# Nanobody side chains at the surface of a DUF2249 protein

The target is a DUF2249 domain-containing protein.

Target sequence: MTWIRAAAPARPQAGRSFHQETAVSDSTAAPDYTAHPFDARGIARRFRHSAIFGALGALEPGEAMRFVNDHDPLPLLAQLSERFGDRIEILYRQRQQGAIVIDFVVRA

Starting nanobody, numbered sequentially rather than by an antibody scheme: QVQLVESGGGLVQAGGTLKLSCAASGSIDAILWTAWYRQAPGKQRELVASININDTTKYADSVKGRFTISKDNAENTLYLRMNSLKPEDTAVYYCKANIIGDLRLRTYWGQGTQVTVSS

Every structure and outcome described here is a computed prediction, not a measurement.

## CDR3 positions 104 and 98

Round 1 makes R104Y in the binder's CDR3. The sequence containing it is predicted to bind the target more loosely than the starting nanobody, which remains the working design. Binder Arg104 forms a salt bridge with target Glu89 and rests against target Leu91. Tyrosine offers a surface for packing but no positive charge to pair with a glutamate. The variant has no reliable modelled structure, so the tyrosine's own contacts are unknown.

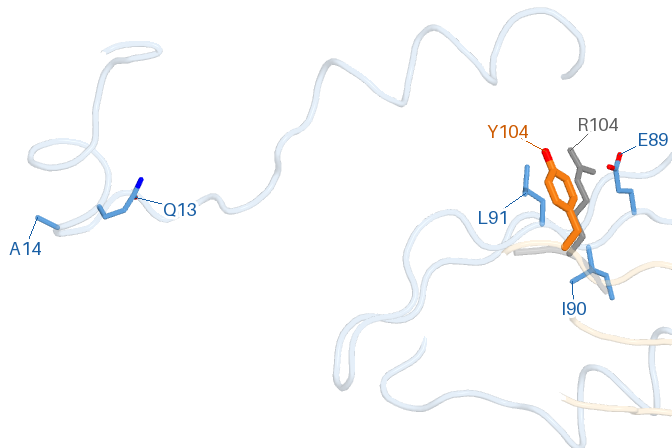
R104Y near target Glu89, Ile90 and Leu91, with the old side chain in gray, the new one in orange and target residues in blue. Each close-up shows one of several predicted models, with close polar atoms joined by dashes; a bond that most other predictions lack is treated as absent in the text.

Round 2 makes N98K, also in CDR3. According to the prediction, it makes the binder better at holding the target, and it enters the working design. Binder Asn98 hydrogen-bonds to Ser81 on a target helix. Lysine bonds to that serine too, and also reaches its backbone, which a long, flexible hydrogen-bond donor is well suited to do. That reach may explain the gain, although the binder also shifts and its Leu105 leaves target Leu77.

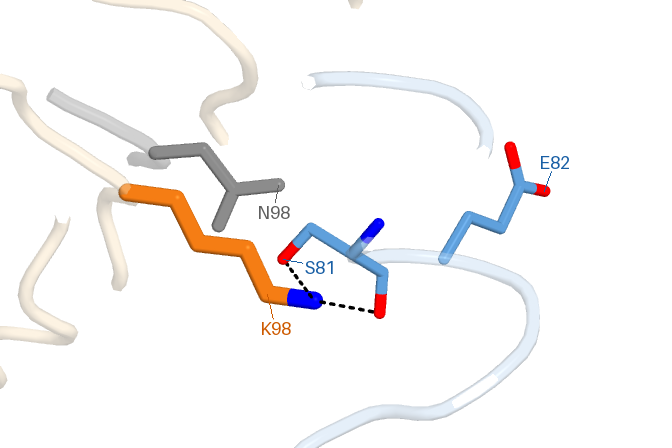
N98K beside target Ser81 and Glu82.

Round 3 assesses the K98D variant, whose predicted binding is weaker than that of the working design. Aspartate still hydrogen-bonds to target Ser81, but the binder moves and the bond to the serine's backbone is gone. Like the original asparagine, aspartate is short, and its charged form cannot donate a hydrogen bond to a backbone carbonyl. The binder keeps Lys98.

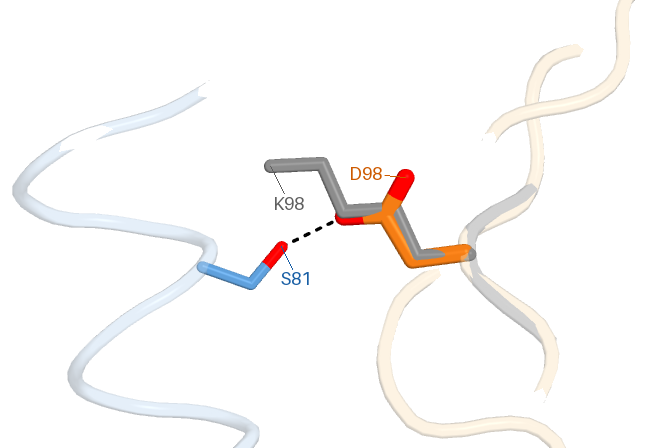
K98D beside target Ser81, with the previous binder overlaid on the new pose.

Round 4 combines K98R and R104V. The sequence containing both is expected to bind more loosely, and neither is kept. Binder Arg98 packs against and hydrogen-bonds to target Ser81 and adds a salt bridge to target Asp86, but lacks lysine's bond to the serine backbone. Binder Val104 still touches target Leu91 but cannot pair with target Glu89. In the shifted complex, binder Asn52 gains a hydrogen bond to target Glu82. New contacts do not guarantee a better design, and the cost cannot be assigned to either mutation alone.

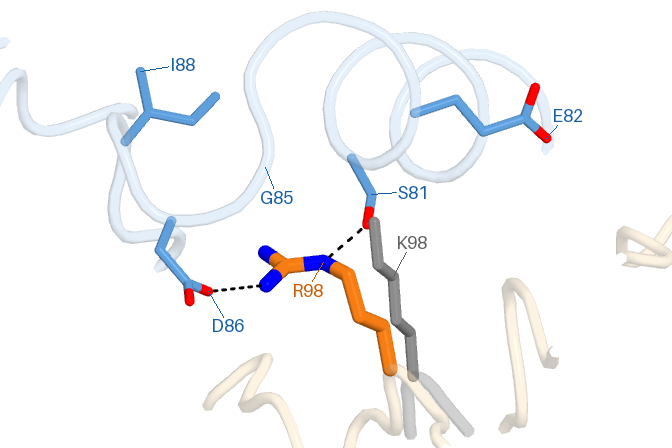
K98R among target Ser81, Glu82, Gly85 and Asp86.

Round 5 tries R104E, which by the prediction makes the binder far worse at holding the target. Where arginine engages target Glu89 and Leu91, glutamate only grazes target Pro12, and the binder is displaced. Reversing the charge probably turns attraction to Glu89 into repulsion. Tyrosine, valine and glutamate all lack a positive charge, which suggests that the charge matters here. The binder retains Arg104.

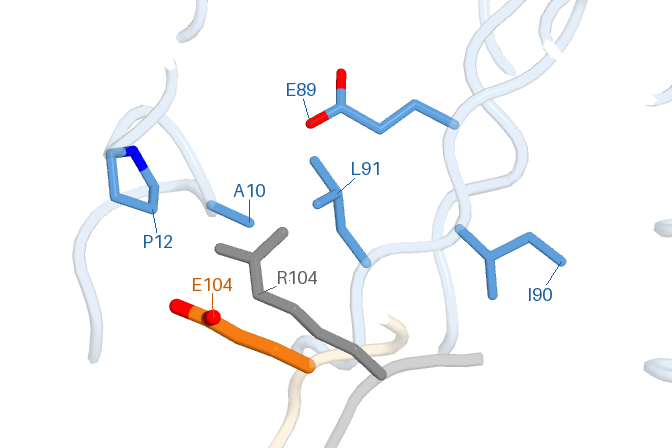
R104E with target Pro12, Glu89, Ile90 and Leu91.

## The target's strand edge and neighbouring helix

Round 6 examines the L105I variant in CDR3, and its computed binding is weaker than the working design's. Binder Leu105 packs against Ile90 on a target strand, and their backbones share a hydrogen bond. Isoleucine touches target Ile90 and Tyr92 but loses that bond, perhaps because branching close to the backbone changes how the loop lies.

The binder resettles, bringing its Trp33 and Asn52 to target Glu82 and its Asn54 to target Pro75. Meanwhile its Lys98 loses a hydrogen bond to target Ser81, and its Arg104 loses the salt bridge to target Glu89. Even an isomer can rearrange an interface. Leucine stays.

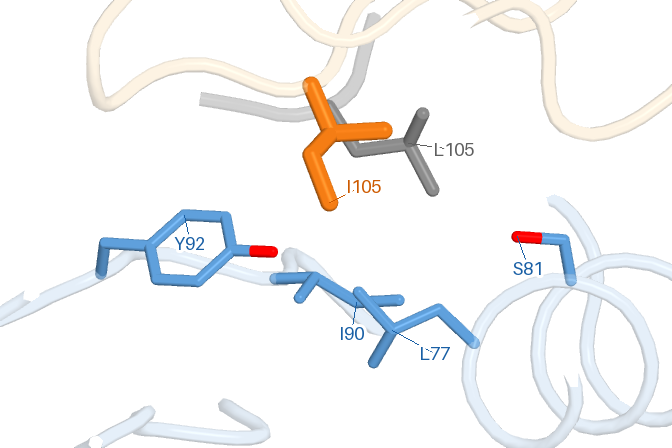
L105I among target Leu77, Ser81, Ile90 and Tyr92.

Round 7 pairs I53E in CDR2 with L103E in CDR3. This sequence is predicted to bind more loosely and is set aside. Binder Ile53 packs against target Leu74, whereas glutamate there merely brushes target Leu74, Pro75 and Ala78. At binder position 103, glutamate preserves the backbone hydrogen bond and packing with target Tyr92 but gives up leucine's contact with target Arg95. The binder also shifts. Both mutations put a charge where a nonpolar group was packed, so either could be responsible.

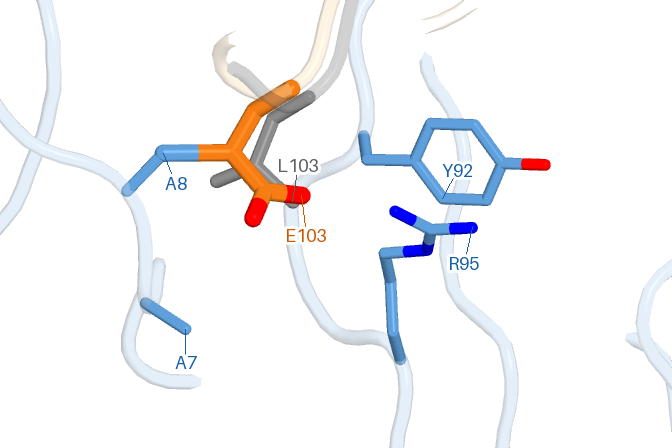
L103E near target Tyr92 and Arg95, with the previous binder overlaid on the new pose.

## CDR1 and CDR3 around target Leu74 and Tyr92

Round 8 introduces L32E in CDR1 and I100L in CDR3. According to the prediction, they make the binder much worse at holding the target, and both are dropped. In the working design, binder Leu32 lies on the nonpolar helical patch of target Leu74, Leu77 and Ala78, while binder Ile100 rests against target Tyr92. The variant cannot be placed on the target with confidence, and this round alone does not separate the two mutations.

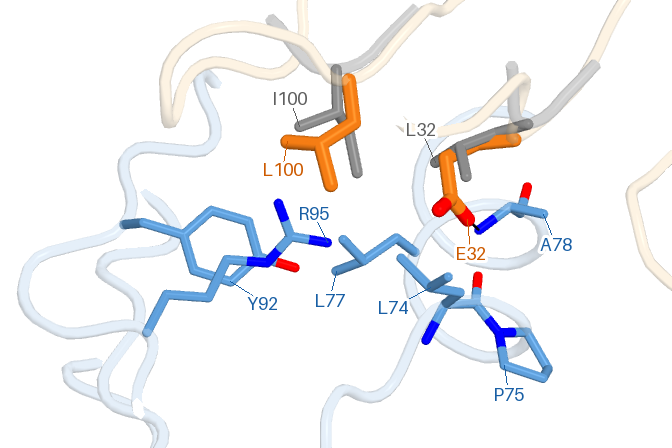
L32E and I100L with target Leu74, Leu77, Ala78 and Tyr92.

Round 9 assesses L32E by itself, and its predicted binding is far weaker than that of the working design. Again no dependable complex emerges, so this mutation is enough to produce a large loss without I100L. The likely reason is that burying a carboxylate against target Leu74, Leu77 and Ala78 strips away its water without supplying a polar partner. The binder keeps Leu32.

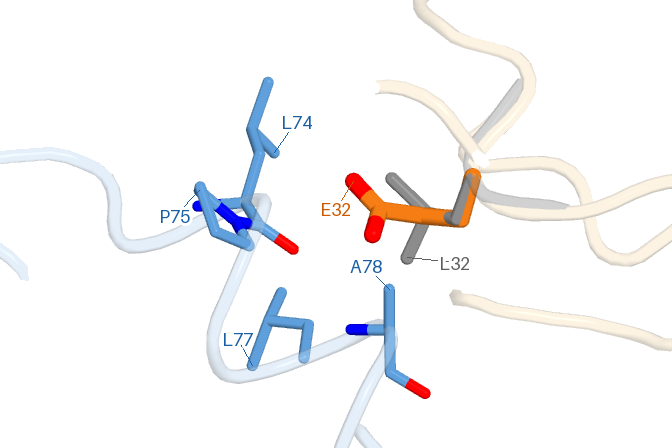
L32E overlaid on the earlier design's pose, beside target Leu74, Leu77 and Ala78.

Round 10 makes L103K and L105P in CDR3. The sequence containing them is predicted to bind about as tightly as the working design, which stays as it is. Binder Lys103 keeps the backbone hydrogen bond to target Tyr92 but loses leucine's packing against that residue and target Arg95. Binder Pro105 still touches target Ile90, but their backbone bond disappears, as fits a residue with no amide hydrogen.

As the binder shifts, its Trp33 hydrogen-bonds to target Ser81 and packs against target Glu82. Its Lys98 loses a bond to that serine, and its Asp29 approaches the like-charged target Asp72. Gains and losses may roughly cancel, so the backbone bond at position 105 appears dispensable in some settings.

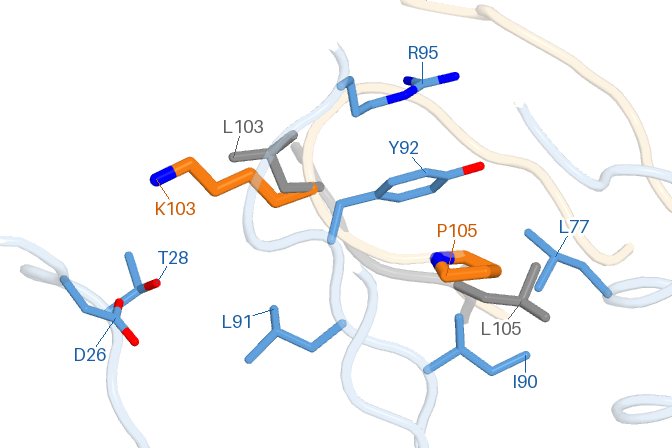
L103K and L105P along target Ile90, Leu91, Tyr92 and Arg95.

Round 11 tries I100W. The prediction is that it makes the binder far worse at holding the target, so isoleucine stays. Binder Ile100 packs against target Tyr92, and an aromatic partner for a tyrosine is chemically reasonable. Tryptophan is much bulkier, however, and may not fit between the target's strand and helix. With no trustworthy structure for the variant, crowding remains an inference.

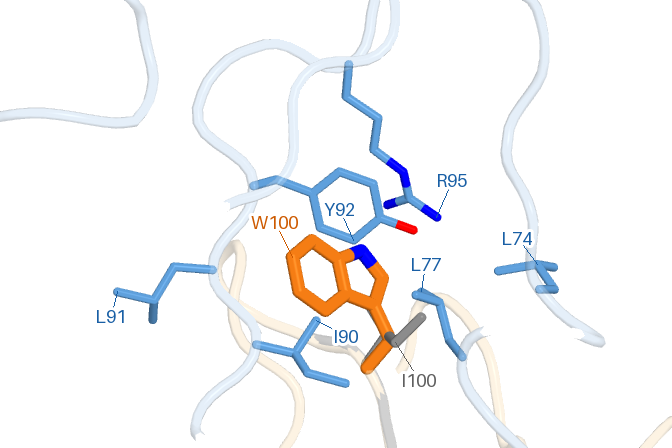
I100W overlaid on the earlier design's pose, among target Leu74, Leu77, Tyr92 and Arg95.

Round 12 examines the variant with D29A and L32F, both in CDR1, and its computed binding is much weaker than the working design's. Binder Asp29 lies against target Arg95 and forms a salt bridge with it, which alanine cannot do. Phenylalanine keeps binder position 32 nonpolar but presents a larger, rigid ring to target Leu74, Leu77 and Ala78. The variant's placement is uncertain, and the lost charge, the added bulk or both could be at fault. Neither mutation is kept.

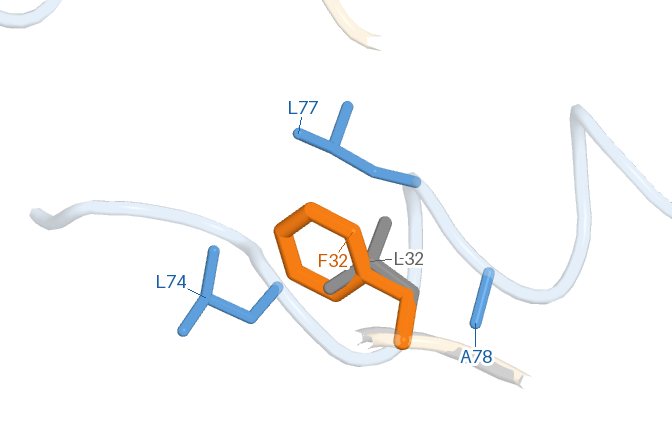
L32F overlaid on the earlier design's pose, facing target Leu74, Leu77 and Ala78.

Round 13 makes L32T. This sequence is predicted to bind far more loosely, and it yields no reliable complex. Threonine is shorter than leucine and carries a hydroxyl, so it probably covers target Leu74, Leu77 and Ala78 poorly. Together with the glutamate result, and more tentatively the phenylalanine result, this suggests that the patch selects for both nonpolar character and shape. Leu32 remains in the working design.

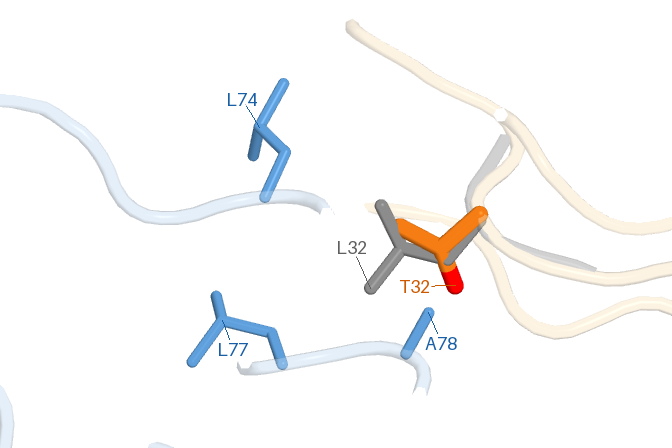
L32T overlaid on the earlier design's pose, next to target Leu74, Leu77 and Ala78.

## CDR3 from target Ile90 to Arg95

Round 14 combines D102R and L105G. According to the prediction, they make the binder better at holding the target, and both enter the working design. Binder Asp102 has no consistent target contact, whereas Arg102 makes a backbone hydrogen bond with target Arg95. Binder Gly105 keeps the backbone bond to target Ile90 but has no side chain to pack there.

The complex adjusts as well. Binder Asn52 and Thr107 gain hydrogen bonds to target Glu82 and Asp86, respectively, while binder Lys98 loses one to target Ser81. This comparison alone cannot divide the credit between the mutations.

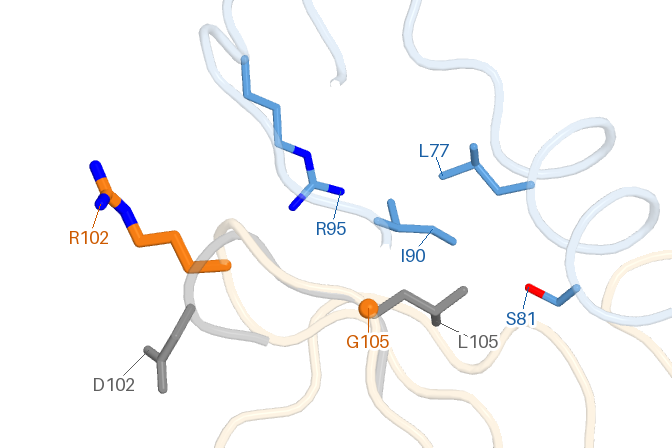
D102R and L105G with target Leu77, Ser81, Ile90 and Arg95.

Round 15 assesses the reversion G105L. Its predicted binding is stronger than that of the working design, so leucine is carried forward. Binder Leu105 adds packing against target Ile90 to the backbone bond. With the accompanying shift, binder Lys98 again bonds to target Ser81 and its backbone, and binder Thr107 releases target Asp86.

The working design now differs from that of round 2 only by D102R, which isolates that mutation as beneficial. Because the new bond involves backbone, and target Arg95 is itself positive, arginine may help through the way the loop sits rather than by direct charge pairing.

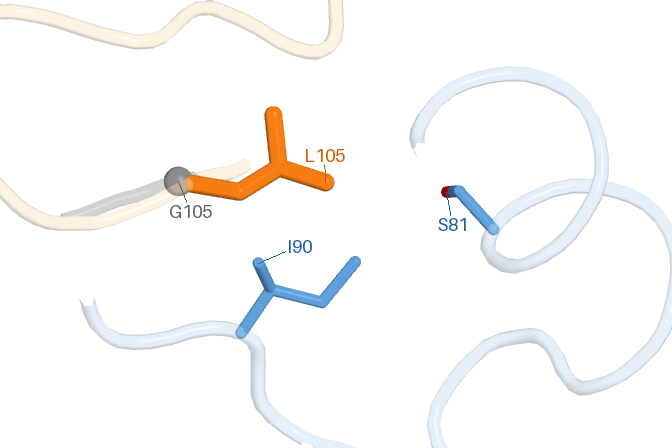
G105L beside target Ser81 and Ile90, with the previous binder overlaid on the new pose.

Round 16 makes I100L on its own. The sequence containing it is expected to bind more loosely, and the binder keeps Ile100. Leucine preserves the packing against target Tyr92 and also reaches target Arg95, but the binder moves and its Ala30 loses contact with target Leu74. Since leucine and tryptophan both fall short, this site seems to need isoleucine's particular shape as well as its hydrophobicity.

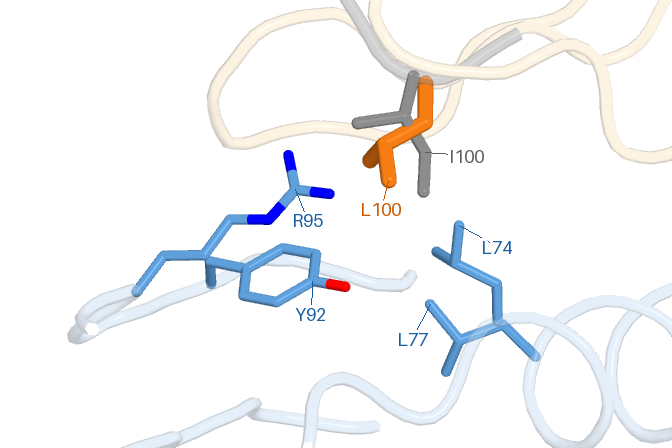
I100L among target Leu74, Leu77, Tyr92 and Arg95.

## CDR2 at the helix and CDR3 at the strand

Round 17 introduces N54S and T56I in CDR2. By the prediction, they make the binder better at holding the target, and both join the working design. Binder position 54 only skims target Pro75, whether as asparagine or serine, and position 56 has no persistent target contact in either form. The binder shifts, but the contacts do not explain the gain, and neither mutation can be credited alone.

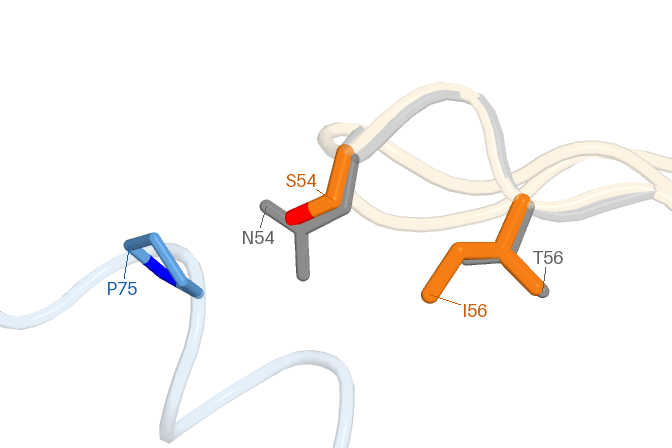
N54S and T56I shown with target Pro75.

Round 18 examines the variant with I100E and R102W, whose computed binding is far weaker than the working design's. The mutations replace binder Ile100, which packs against target Tyr92, and binder Arg102, which has the backbone bond with target Arg95. No convincing arrangement of the complex is found. A charge at a nonpolar packing site is a plausible cause, but tryptophan may also disturb the loop. Both are discarded.

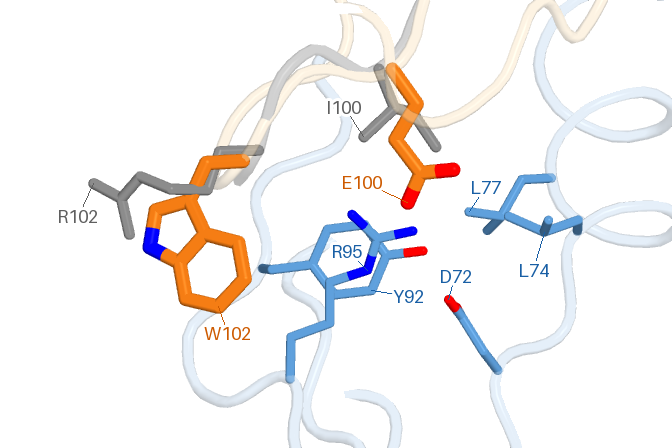
I100E and R102W overlaid on the earlier design's pose, near target Asp72, Leu74, Tyr92 and Arg95.

Round 19 makes S54Y in CDR2. This sequence is predicted to bind much more loosely, so serine stays. Binder Ser54 scarcely meets target Pro75, whereas tyrosine packs against it, and binder Ile53 now does too. In the altered pose, however, binder Trp33 and Asn52 lose target Glu82, and binder Leu103 loses target Arg95. The large ring seems to gain its local contact by levering the binder away from others.

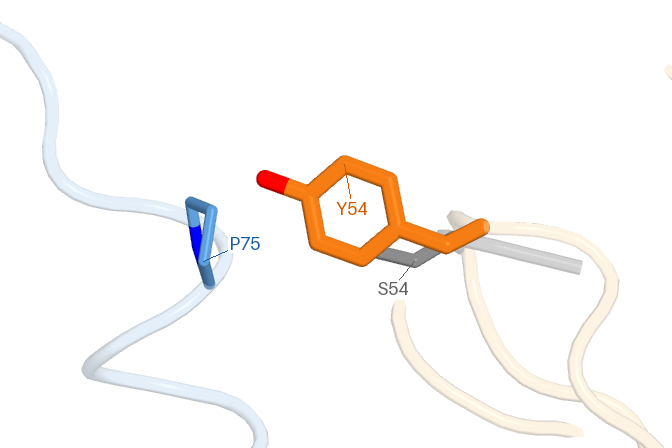
S54Y beside target Pro75, with the previous binder overlaid on the new pose.

## The interface as a whole

The best design is the working design from round 17, which carries N54S, T56I, N98K and D102R. It is predicted to bind far better than the starting nanobody, and its interface is modelled with confidence.

Final sequence: QVQLVESGGGLVQAGGTLKLSCAASGSIDAILWTAWYRQAPGKQRELVASINISDITKYADSVKGRFTISKDNAENTLYLRMNSLKPEDTAVYYCKAKIIGRLRLRTYWGQGTQVTVSS

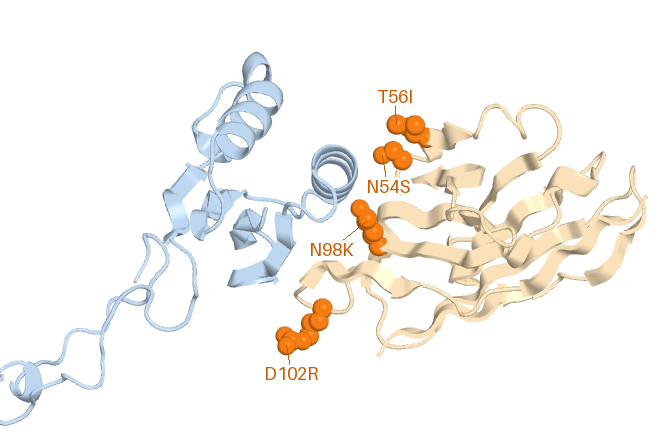
The whole final complex, with the target in pale blue, the binder in pale orange and the side chains that differ from the start as orange spheres.

On the target's helix, the predictions favor nonpolar cover at one end and hydrogen bonding at the other. Binder Leu32 covers target Leu74, Leu77 and Ala78, with binder Ala30 and Ile53 joining it on Leu74. Further along, a long donor, lysine, suits binder position 98 opposite target Ser81, while binder Trp33 and Asn52 meet target Glu82.

Along the strand, they favor backbone pairing supported by aliphatic side chains. Binder Leu103 and Leu105 pair with target Tyr92 and Ile90, and binder Ile100 packs against the tyrosine. Target Arg95 takes a backbone bond from binder Arg102 and a salt bridge from binder Asp29, although that aspartate also lies near the negative target Asp72. Arginine is the preferred residue among those tried at binder position 104, even though its earlier salt bridge is not among the final contacts. In CDR2, Ser54 and Ile56 are favored as a pair.

The predictions argue most strongly against a charged or small polar residue at binder position 32, a large aromatic ring at 54 or 100, and a negative charge at 104. They also disfavor exchanging leucine and isoleucine at 100 or 105, where a small change in shape is accompanied by lost contacts elsewhere in the interface.